# An antibody Fv at the surface of a bacterial oxidase-domain protein

The starting design is an antibody Fv whose heavy chain (HC) and light chain (LC) both rest on a bacterial pyridoxamine 5'-phosphate oxidase N-terminal domain-containing protein. All structures here are models, and their consequences for binding are estimates that no experiment has tested.

Target sequence: MDEVYKFLKENPVFYVATMDGDQPRVRPFGVVALFEDRLYLQTGNIKNVYKQMMKNPKIELCTMSKDGTSWLRVAAEVVHDGRIEARRRMLEENPVLKKLYAEDDGVGEVLWLKNAEATFYSFTEAPRTVKF

Starting design: VH: DVQLQESGPSLVKPSQTLSLTCSVTGDTIEKFVWSWIRKFPGNRLEYMGYVLNKEDIDYNPSLKSRISITRDTSKNQYYLDLNSVTTEDTATYYCANNAGSYWGQGTLVTVSA VL: DIVLTQSPATLSVTPGNSVSLSCRASQSVSSKLHWYQQKSHESPRLLIKFASTSVSGIPSRFSGSGSGTDFTLSINSVETEDFGMYFCQQGFLFPFTFGGGTKLEIK

Predicted structure:
Amino acid sequence: MDEVYKFLKENPVFYVATMDGDQPRVRPFGVVALFEDRLYLQTGNIKNVYKQMMKNPKIELCTMSKDGTSWLRVAAEVVHDGRIEARRRMLEENPVLKKLYAEDDGVGEVLWLKNAEATFYSFTEAPRTVKF
Amino acid sequence: DVQLQESGPSLVKPSQTLSLTCSVTGDTIEKFVWSWIRKFPGNRLEYMGYVLNKEDIDYNPSLKSRISITRDTSKNQYYLDLNSVTTEDTATYYCANNAGSYWGQGTLVTVSA
Amino acid sequence: DIVLTQSPATLSVTPGNSVSLSCRASQSVSSKLHWYQQKSHESPRLLIKFASTSVSGIPSRFSGSGSGTDFTLSINSVETEDFGMYFCQQGFLFPFTFGGGTKLEIK
Repeated sequence: MDEVYKFLKENPVFYVATMDGDQPRVRPFGVVALFEDRLYLQTGNIKNVYKQMMKNPKIELCTMSKDGTSWLRVAAEVVHDGRIEARRRMLEENPVLKKLYAEDDGVGEVLWLKNAEATFYSFTEAPRTVKF
Repeated sequence: DVQLQESGPSLVKPSQTLSLTCSVTGDTIEKFVWSWIRKFPGNRLEYMGYVLNKEDIDYNPSLKSRISITRDTSKNQYYLDLNSVTTEDTATYYCANNAGSYWGQGTLVTVSA
Repeated sequence: DIVLTQSPATLSVTPGNSVSLSCRASQSVSSKLHWYQQKSHESPRLLIKFASTSVSGIPSRFSGSGSGTDFTLSINSVETEDFGMYFCQQGFLFPFTFGGGTKLEIK
């Protein structure tokens, strides 16, 4: 898990795919956090991605390394965390979010990755998978 | 100190459009998610919809074909339009922020011939 | 839509006694459950947010508990100013919904 977190922090624009019924949808995300040994994403409950996640929690995320030589895919299920402590941790770790969100605004939502399978790819080595 | 005030007609005829304005003072409407909520006779509350910006807006499916929520940042106002009203739309209408910390006073709108 | 069922519908209490109001959701709303008070001819007033978080300016006799589907608002030592309607509201998944309310009245 720490290796996945580090990769996402070093490559802070990553793309999250969700299902809208039978239609795949994808959009950029920019933040992650570690809390209670779990990897967290952040969105708002007014966003279509959140509504899609609550109806079908299966997601995949993908990002490319800055030098273009490697990439990461993470398949997981999202789990909503309604606790203020989790929202606070996300904001503390990612202060840029405070321009749009507050821990008690009723809009910001945090979700952690359950049953995650992360695969690291490169042009030169066989794919390597970690689970968490 | 953020304050909200509803304005508009108190009486609307069936089949017409109910149009209300929420005037916001004390902060810009660009910062928050704003909503319309109504209370029917008999104390039932209904969350009608919200607006943040042109991409982040949604309406209760029960009202979907009849409702529009818009905003005007230059006037610091947001609006409710509810088309084709019936007597069942008689209610007290509130503007509020989505967090529920700021509410207008409410305006009773009666739909009657 | 997520249905919130409040019970009892009416609760009669002598001032000074403590009460608990129930809200049950038709599916998990995590901790995204909020409590409002509404007195006659007034707008709703937020009492408790996120199931158990206190709101500034609300007397400490109001407290909330629960998560998932079962939630409770507790009022310790009810005062005469507390009589009125109480509503729960979920902010978990749009359309956001309200419970049918509990009327707190003097016994």

Numbering is sequential along each chain rather than following an antibody scheme, and residues without an HC or LC label belong to the target. The HC gathers around Ile46, with salt bridges to Lys47 and Lys51. The LC spans Asn45, Tyr50, Met54 and His80 and reaches Asp104. Each candidate is built on the incumbent, the best design so far, and compared with it.

## CDR-L3 and the contacts around Ile46

The first candidate is LC p.Gly91Arg + p.Phe92Val. The glycine backbone hydrogen-bonds to Asn45, while the phenylalanine bonds through its backbone to Tyr50 and lies against Met54 and His80. The pair comes out far behind in the prediction. The backbone bonds survive, but valine reaches neither Met54 nor His80. Lost ring packing and an awkward arginine could each contribute.

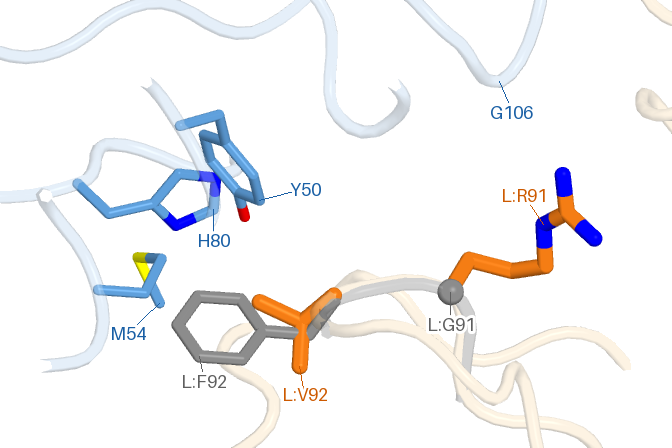
LC p.Gly91Arg + p.Phe92Val near Tyr50, Met54, His80 and Gly106, with old side chains gray, new ones orange and target residues blue. The close-ups each come from a single predicted structure, whose polar contacts are dashed; only those that persist from model to model count as bonds in the text.

HC p.Asp58Tyr removes a salt bridge to Lys51. The prediction puts it far behind, and the complex has no reliable pose. In this setting, the charge pair may help to orient CDR-H2.

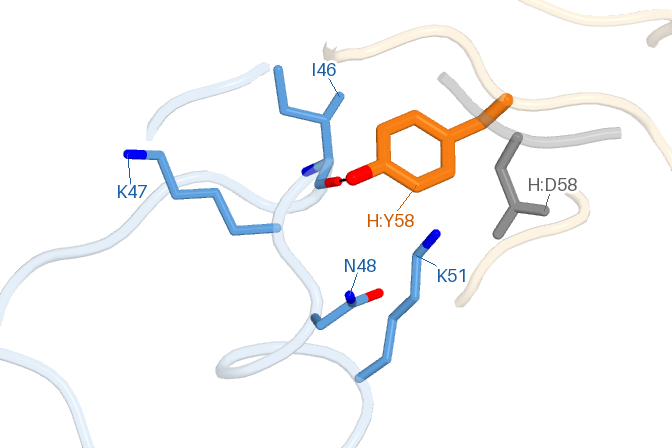
HC p.Asp58Tyr beside Ile46, Lys47, Asn48 and Lys51.

HC p.Val33Trp + LC p.Ser30His alters a valine touching Ile46 and Val107, and a serine hydrogen-bonded to His80 and the Gly82 backbone. This candidate falls far behind, again without a trustworthy placement. Either larger side chain might crowd its site.

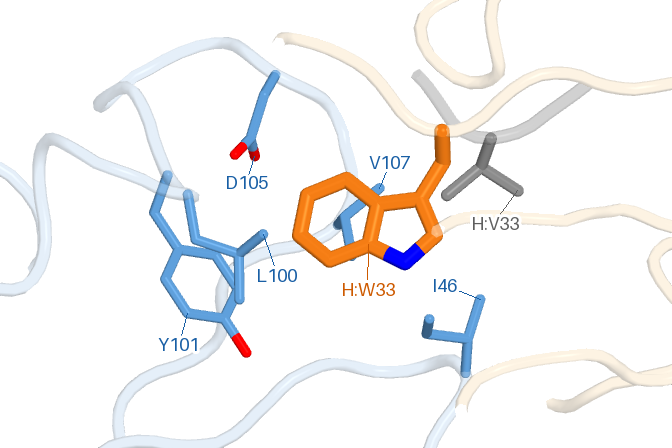
HC p.Val33Trp among Ile46, Leu100, Tyr101 and Val107.

In HC p.Asp56Met, the outgoing aspartate touches Ile46 and pairs with Lys47. The result trails by a wide margin. No dependable pose emerges, perhaps because methionine cannot replace the ionic attraction.

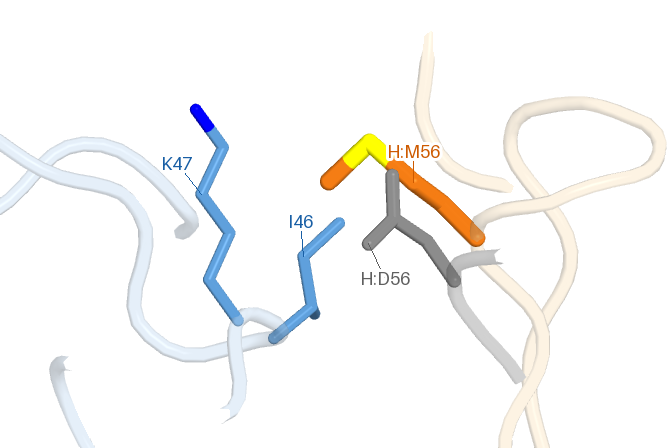
HC p.Asp56Met next to Ile46 and Lys47.

## The LC loops around His80

LC p.Lys32Val replaces a lysine that contacts His80 and forms a salt bridge with Glu109, yet lies near the positive Arg87. It comes out ahead in the prediction and becomes the incumbent. Valine only grazes the target, but HC Asn98 now bonds to the Gly106 backbone, HC Ala99 meets Asp105, and LC Phe50 reaches Ile84. Relief from charge repulsion and crowding plausibly outweighs the lost bridge.

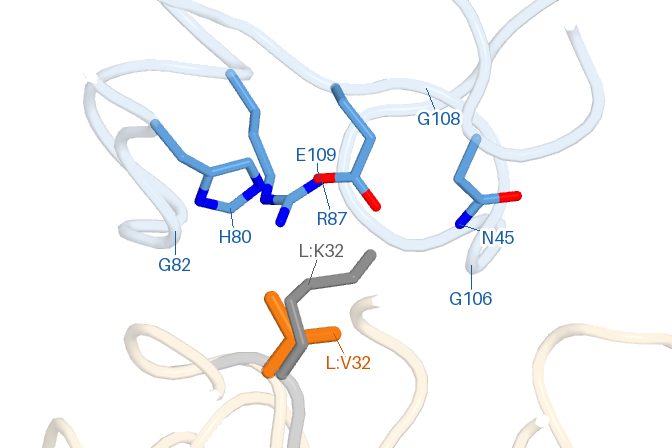
LC p.Lys32Val with His80, Gly82, Arg87 and Glu109.

Next is LC p.Ser31Arg + p.Phe92Gln. The serine bonds to the Gly82 backbone, and the phenylalanine covers Met54 and His80. The modelled outcome is far behind the incumbent. Arginine touches Gly82 and Arg83 without the serine's bond, while glutamine bonds to His80 but leaves Met54. The new polar contact apparently cannot repay these losses.

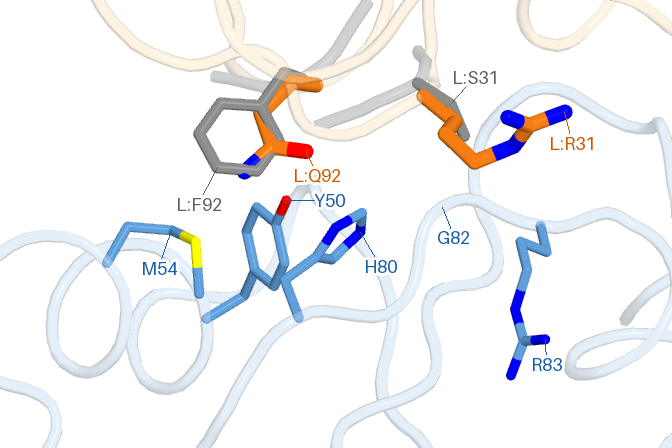
LC p.Ser31Arg + p.Phe92Gln by Tyr50, Met54, His80, Gly82 and Arg83.

LC p.Gly91Phe + p.Leu93Met changes the glycine bonded to Asn45 and a leucine resting on Met54. It lands far behind in the prediction. Both contacts persist, although HC Asn98 loses its bond to Gly106 and LC Ser31 its packing against Gly82. A ring in place of glycine may displace neighbouring loops, but the methionine could share responsibility.

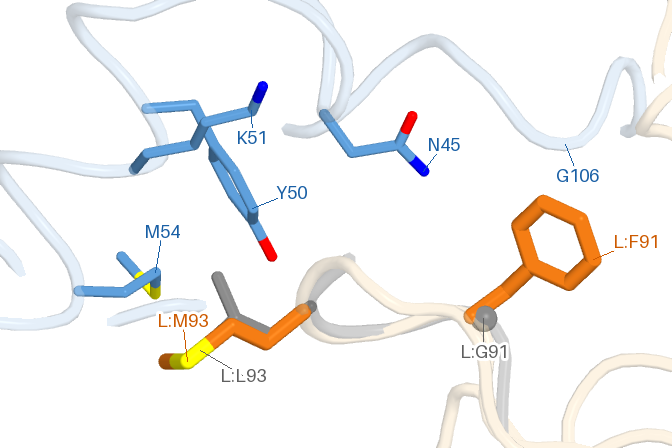
LC p.Gly91Phe + p.Leu93Met near Asn45, Tyr50, Met54 and Gly106.

## CDR-H2 and the adjoining LC surface

HC p.Leu52Arg + p.Asp58Tyr exchanges a leucine touching Ile46 and the aspartate paired with Lys51. Together they come out ahead in the prediction, and both are carried forward. Arginine bonds to the Leu100 backbone, and tyrosine takes up packing against Ile46. HC Tyr50 gives up its hydrogen bonds but reaches Val107, while HC Asn98 bonds to the Asp105 backbone. Since the same tyrosine alone lost the pose on the starting design, it seems to depend on the arginine, the intervening LC Val32, or both.

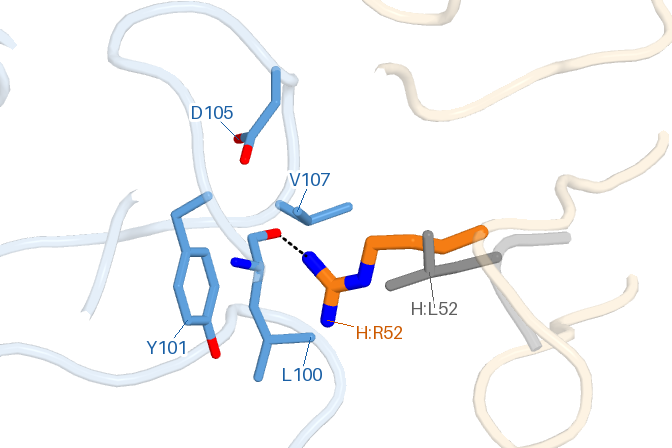
HC p.Leu52Arg with Leu100, Tyr101, Asp105 and Val107, the old binder superimposed on the new pose.

LC p.Gly91Arg is now tried alone, at the glycine whose backbone holds Asn45. The prediction places it behind. That bond disappears, and arginine merely brushes Asn45, Gly106 and Glu109. All the candidates enlarging this position have lost ground, suggesting little room for a large side chain.

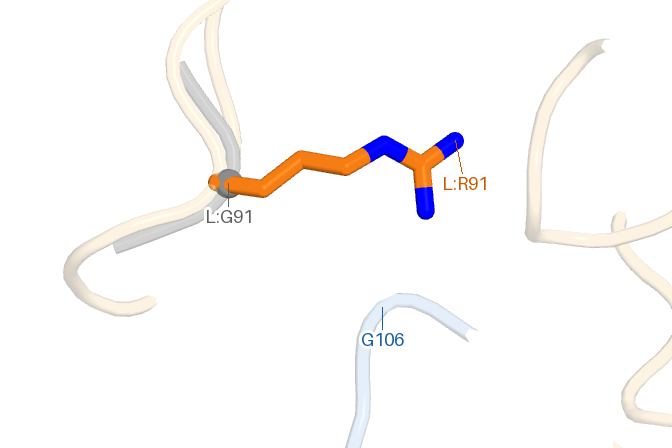
LC p.Gly91Arg near Gly106.

LC p.Phe50Leu + p.Phe92Ile removes a ring lying against Ile84, Arg87 and Asp104, and another against Met54 and His80. This combination comes out far behind. LC Leu50 loses Asp104, LC Ile92 loses Met54, and nearby contacts with Asp104 and Ile84 also lapse. The smaller side chains may leave the interface underfilled.

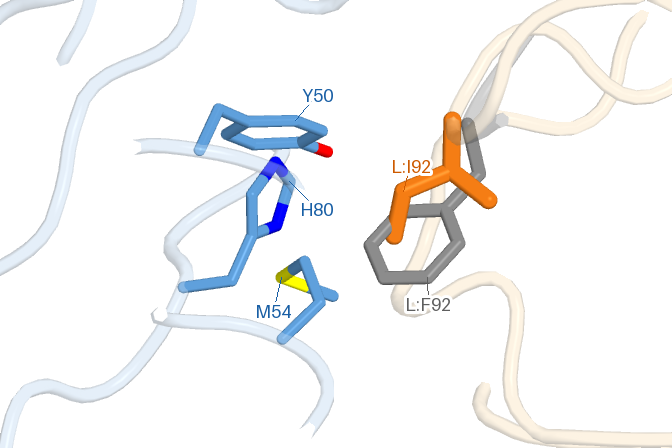
LC p.Phe92Ile against Tyr50, Met54 and His80.

LC p.Phe50Leu alone changes only the ring facing Ile84, Arg87 and Asp104. It comes out about level in the prediction, and the incumbent stays. Leucine retains Ile84 and Arg87, which seems sufficient. The preceding loss therefore probably arises from LC position 92, where every replacement tried has abandoned Met54.

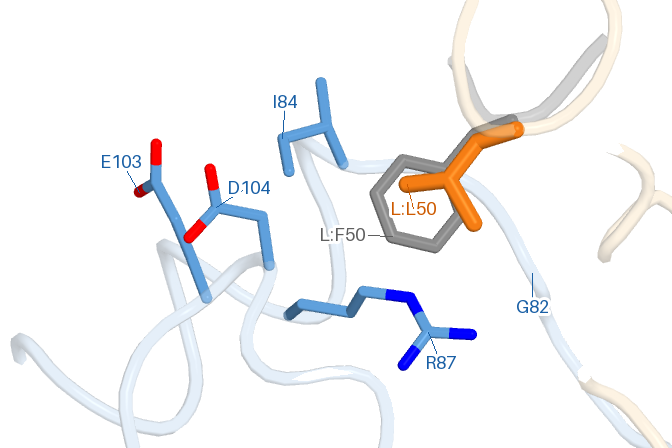
LC p.Phe50Leu beside Ile84, Arg87 and Asp104.

## CDR-H1 and the loops facing Asn45 and Ile46

HC p.Ile29Pro + p.Lys31Asn concerns residues with no stable target contact. The candidate moves ahead in the prediction and takes over as incumbent. Asparagine bonds to the backbones of Lys98 and Tyr101 and nestles against Leu100 and Tyr101, a role suited to its short amide. Proline makes no steady contact but may shape the loop, so their contributions cannot be separated.

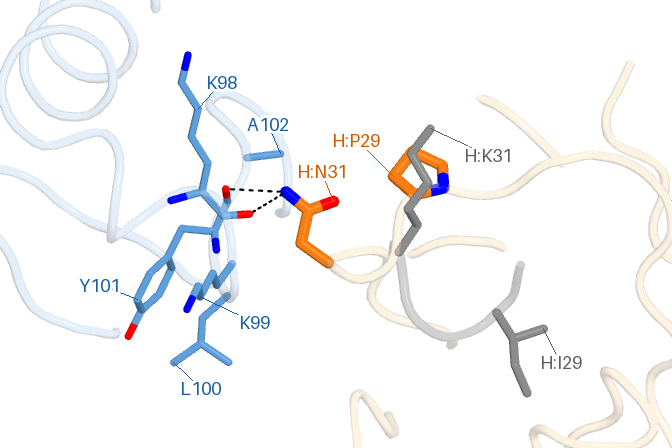
HC p.Ile29Pro + p.Lys31Asn by Lys98, Lys99, Leu100 and Tyr101.

HC p.Tyr58Arg + LC p.Phe96Pro replaces rings that touch Ile46 and Asn45, respectively. It comes out behind. Arginine keeps Ile46 and bonds to its backbone but brings positive charge near Lys51, while proline has no lasting target contact. Repulsion, lost packing or both could account for this.

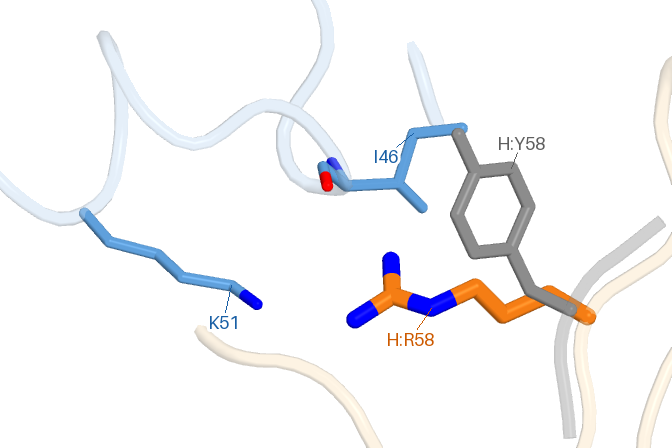
HC p.Tyr58Arg with Ile46 and Lys51.

LC p.Phe94Pro substitutes for a ring resting on Ile46. The prediction puts it ahead, making it the incumbent. Proline touches both Asn45 and Ile46, although LC Gly91 loses its bond to Asn45. A compact, more rigid turn may fit this target loop better.

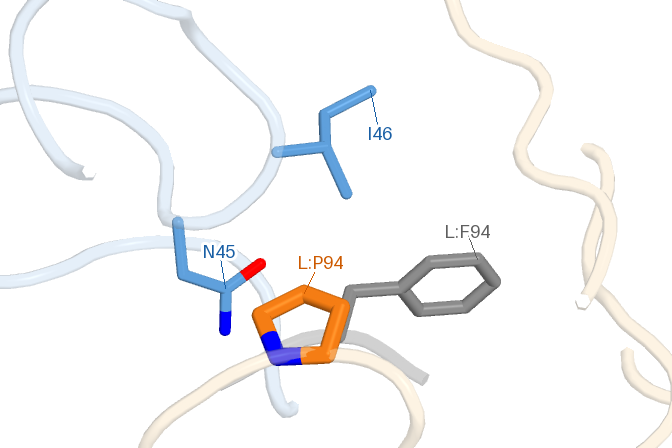
LC p.Phe94Pro against Asn45 and Ile46.

LC p.Leu93Arg changes a leucine that now lies against Tyr50. This candidate finishes behind in the prediction. Arginine leaves Tyr50 and scarcely reaches Met54, probably because a charged side chain suits this hydrophobic patch poorly.

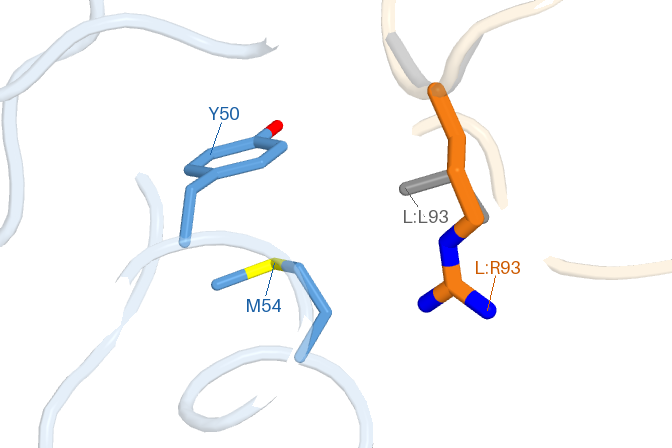
LC p.Leu93Arg near Tyr50 and Met54.

## The resulting interface

The best design carries HC p.Ile29Pro + p.Lys31Asn + p.Leu52Arg + p.Asp58Tyr and LC p.Lys32Val + p.Phe94Pro. It comes out far ahead of the start in the prediction, with a confidently modelled interface.

Final design: VH: DVQLQESGPSLVKPSQTLSLTCSVTGDTPENFVWSWIRKFPGNRLEYMGYVRNKEDIYYNPSLKSRISITRDTSKNQYYLDLNSVTTEDTATYYCANNAGSYWGQGTLVTVSA VL: DIVLTQSPATLSVTPGNSVSLSCRASQSVSSVLHWYQQKSHESPRLLIKFASTSVSGIPSRFSGSGSGTDFTLSINSVETEDFGMYFCQQGFLPPFTFGGGTKLEIK

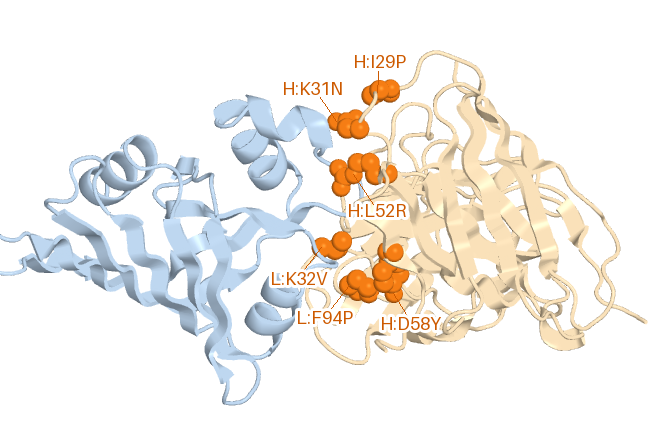
The whole final complex, with the target pale blue, the binder pale orange and side chains that differ from the start as orange spheres.

The predictions favor hydrogen bonding to the target backbone between Lys98 and Asp105, supplied by HC Asn31, Arg52 and Asn98. They also favor nonpolar cover for Asn45, Ile46 and Val107, from HC Val33, Tyr50 and Tyr58 and LC Pro94 and Phe96. LC position 92 appears to need a ring spanning Met54 and His80, with leucine at LC 93 beside it, whereas LC 50 accepts phenylalanine or leucine. Small polar serines at LC 30 and 31 hold His80 and Gly82, and LC Lys49 pairs with Asp104.

The models argue against bulk at LC 91 and lysine at LC 32 beside Arg87. Less certainly, they disfavor bulk at HC 33 or LC 30 and positive charge near Lys51. The HC Asp56 and Asp58 salt bridges seem important in the starting pose, though the final one does without them, so their removal is best avoided unless other contacts can take over.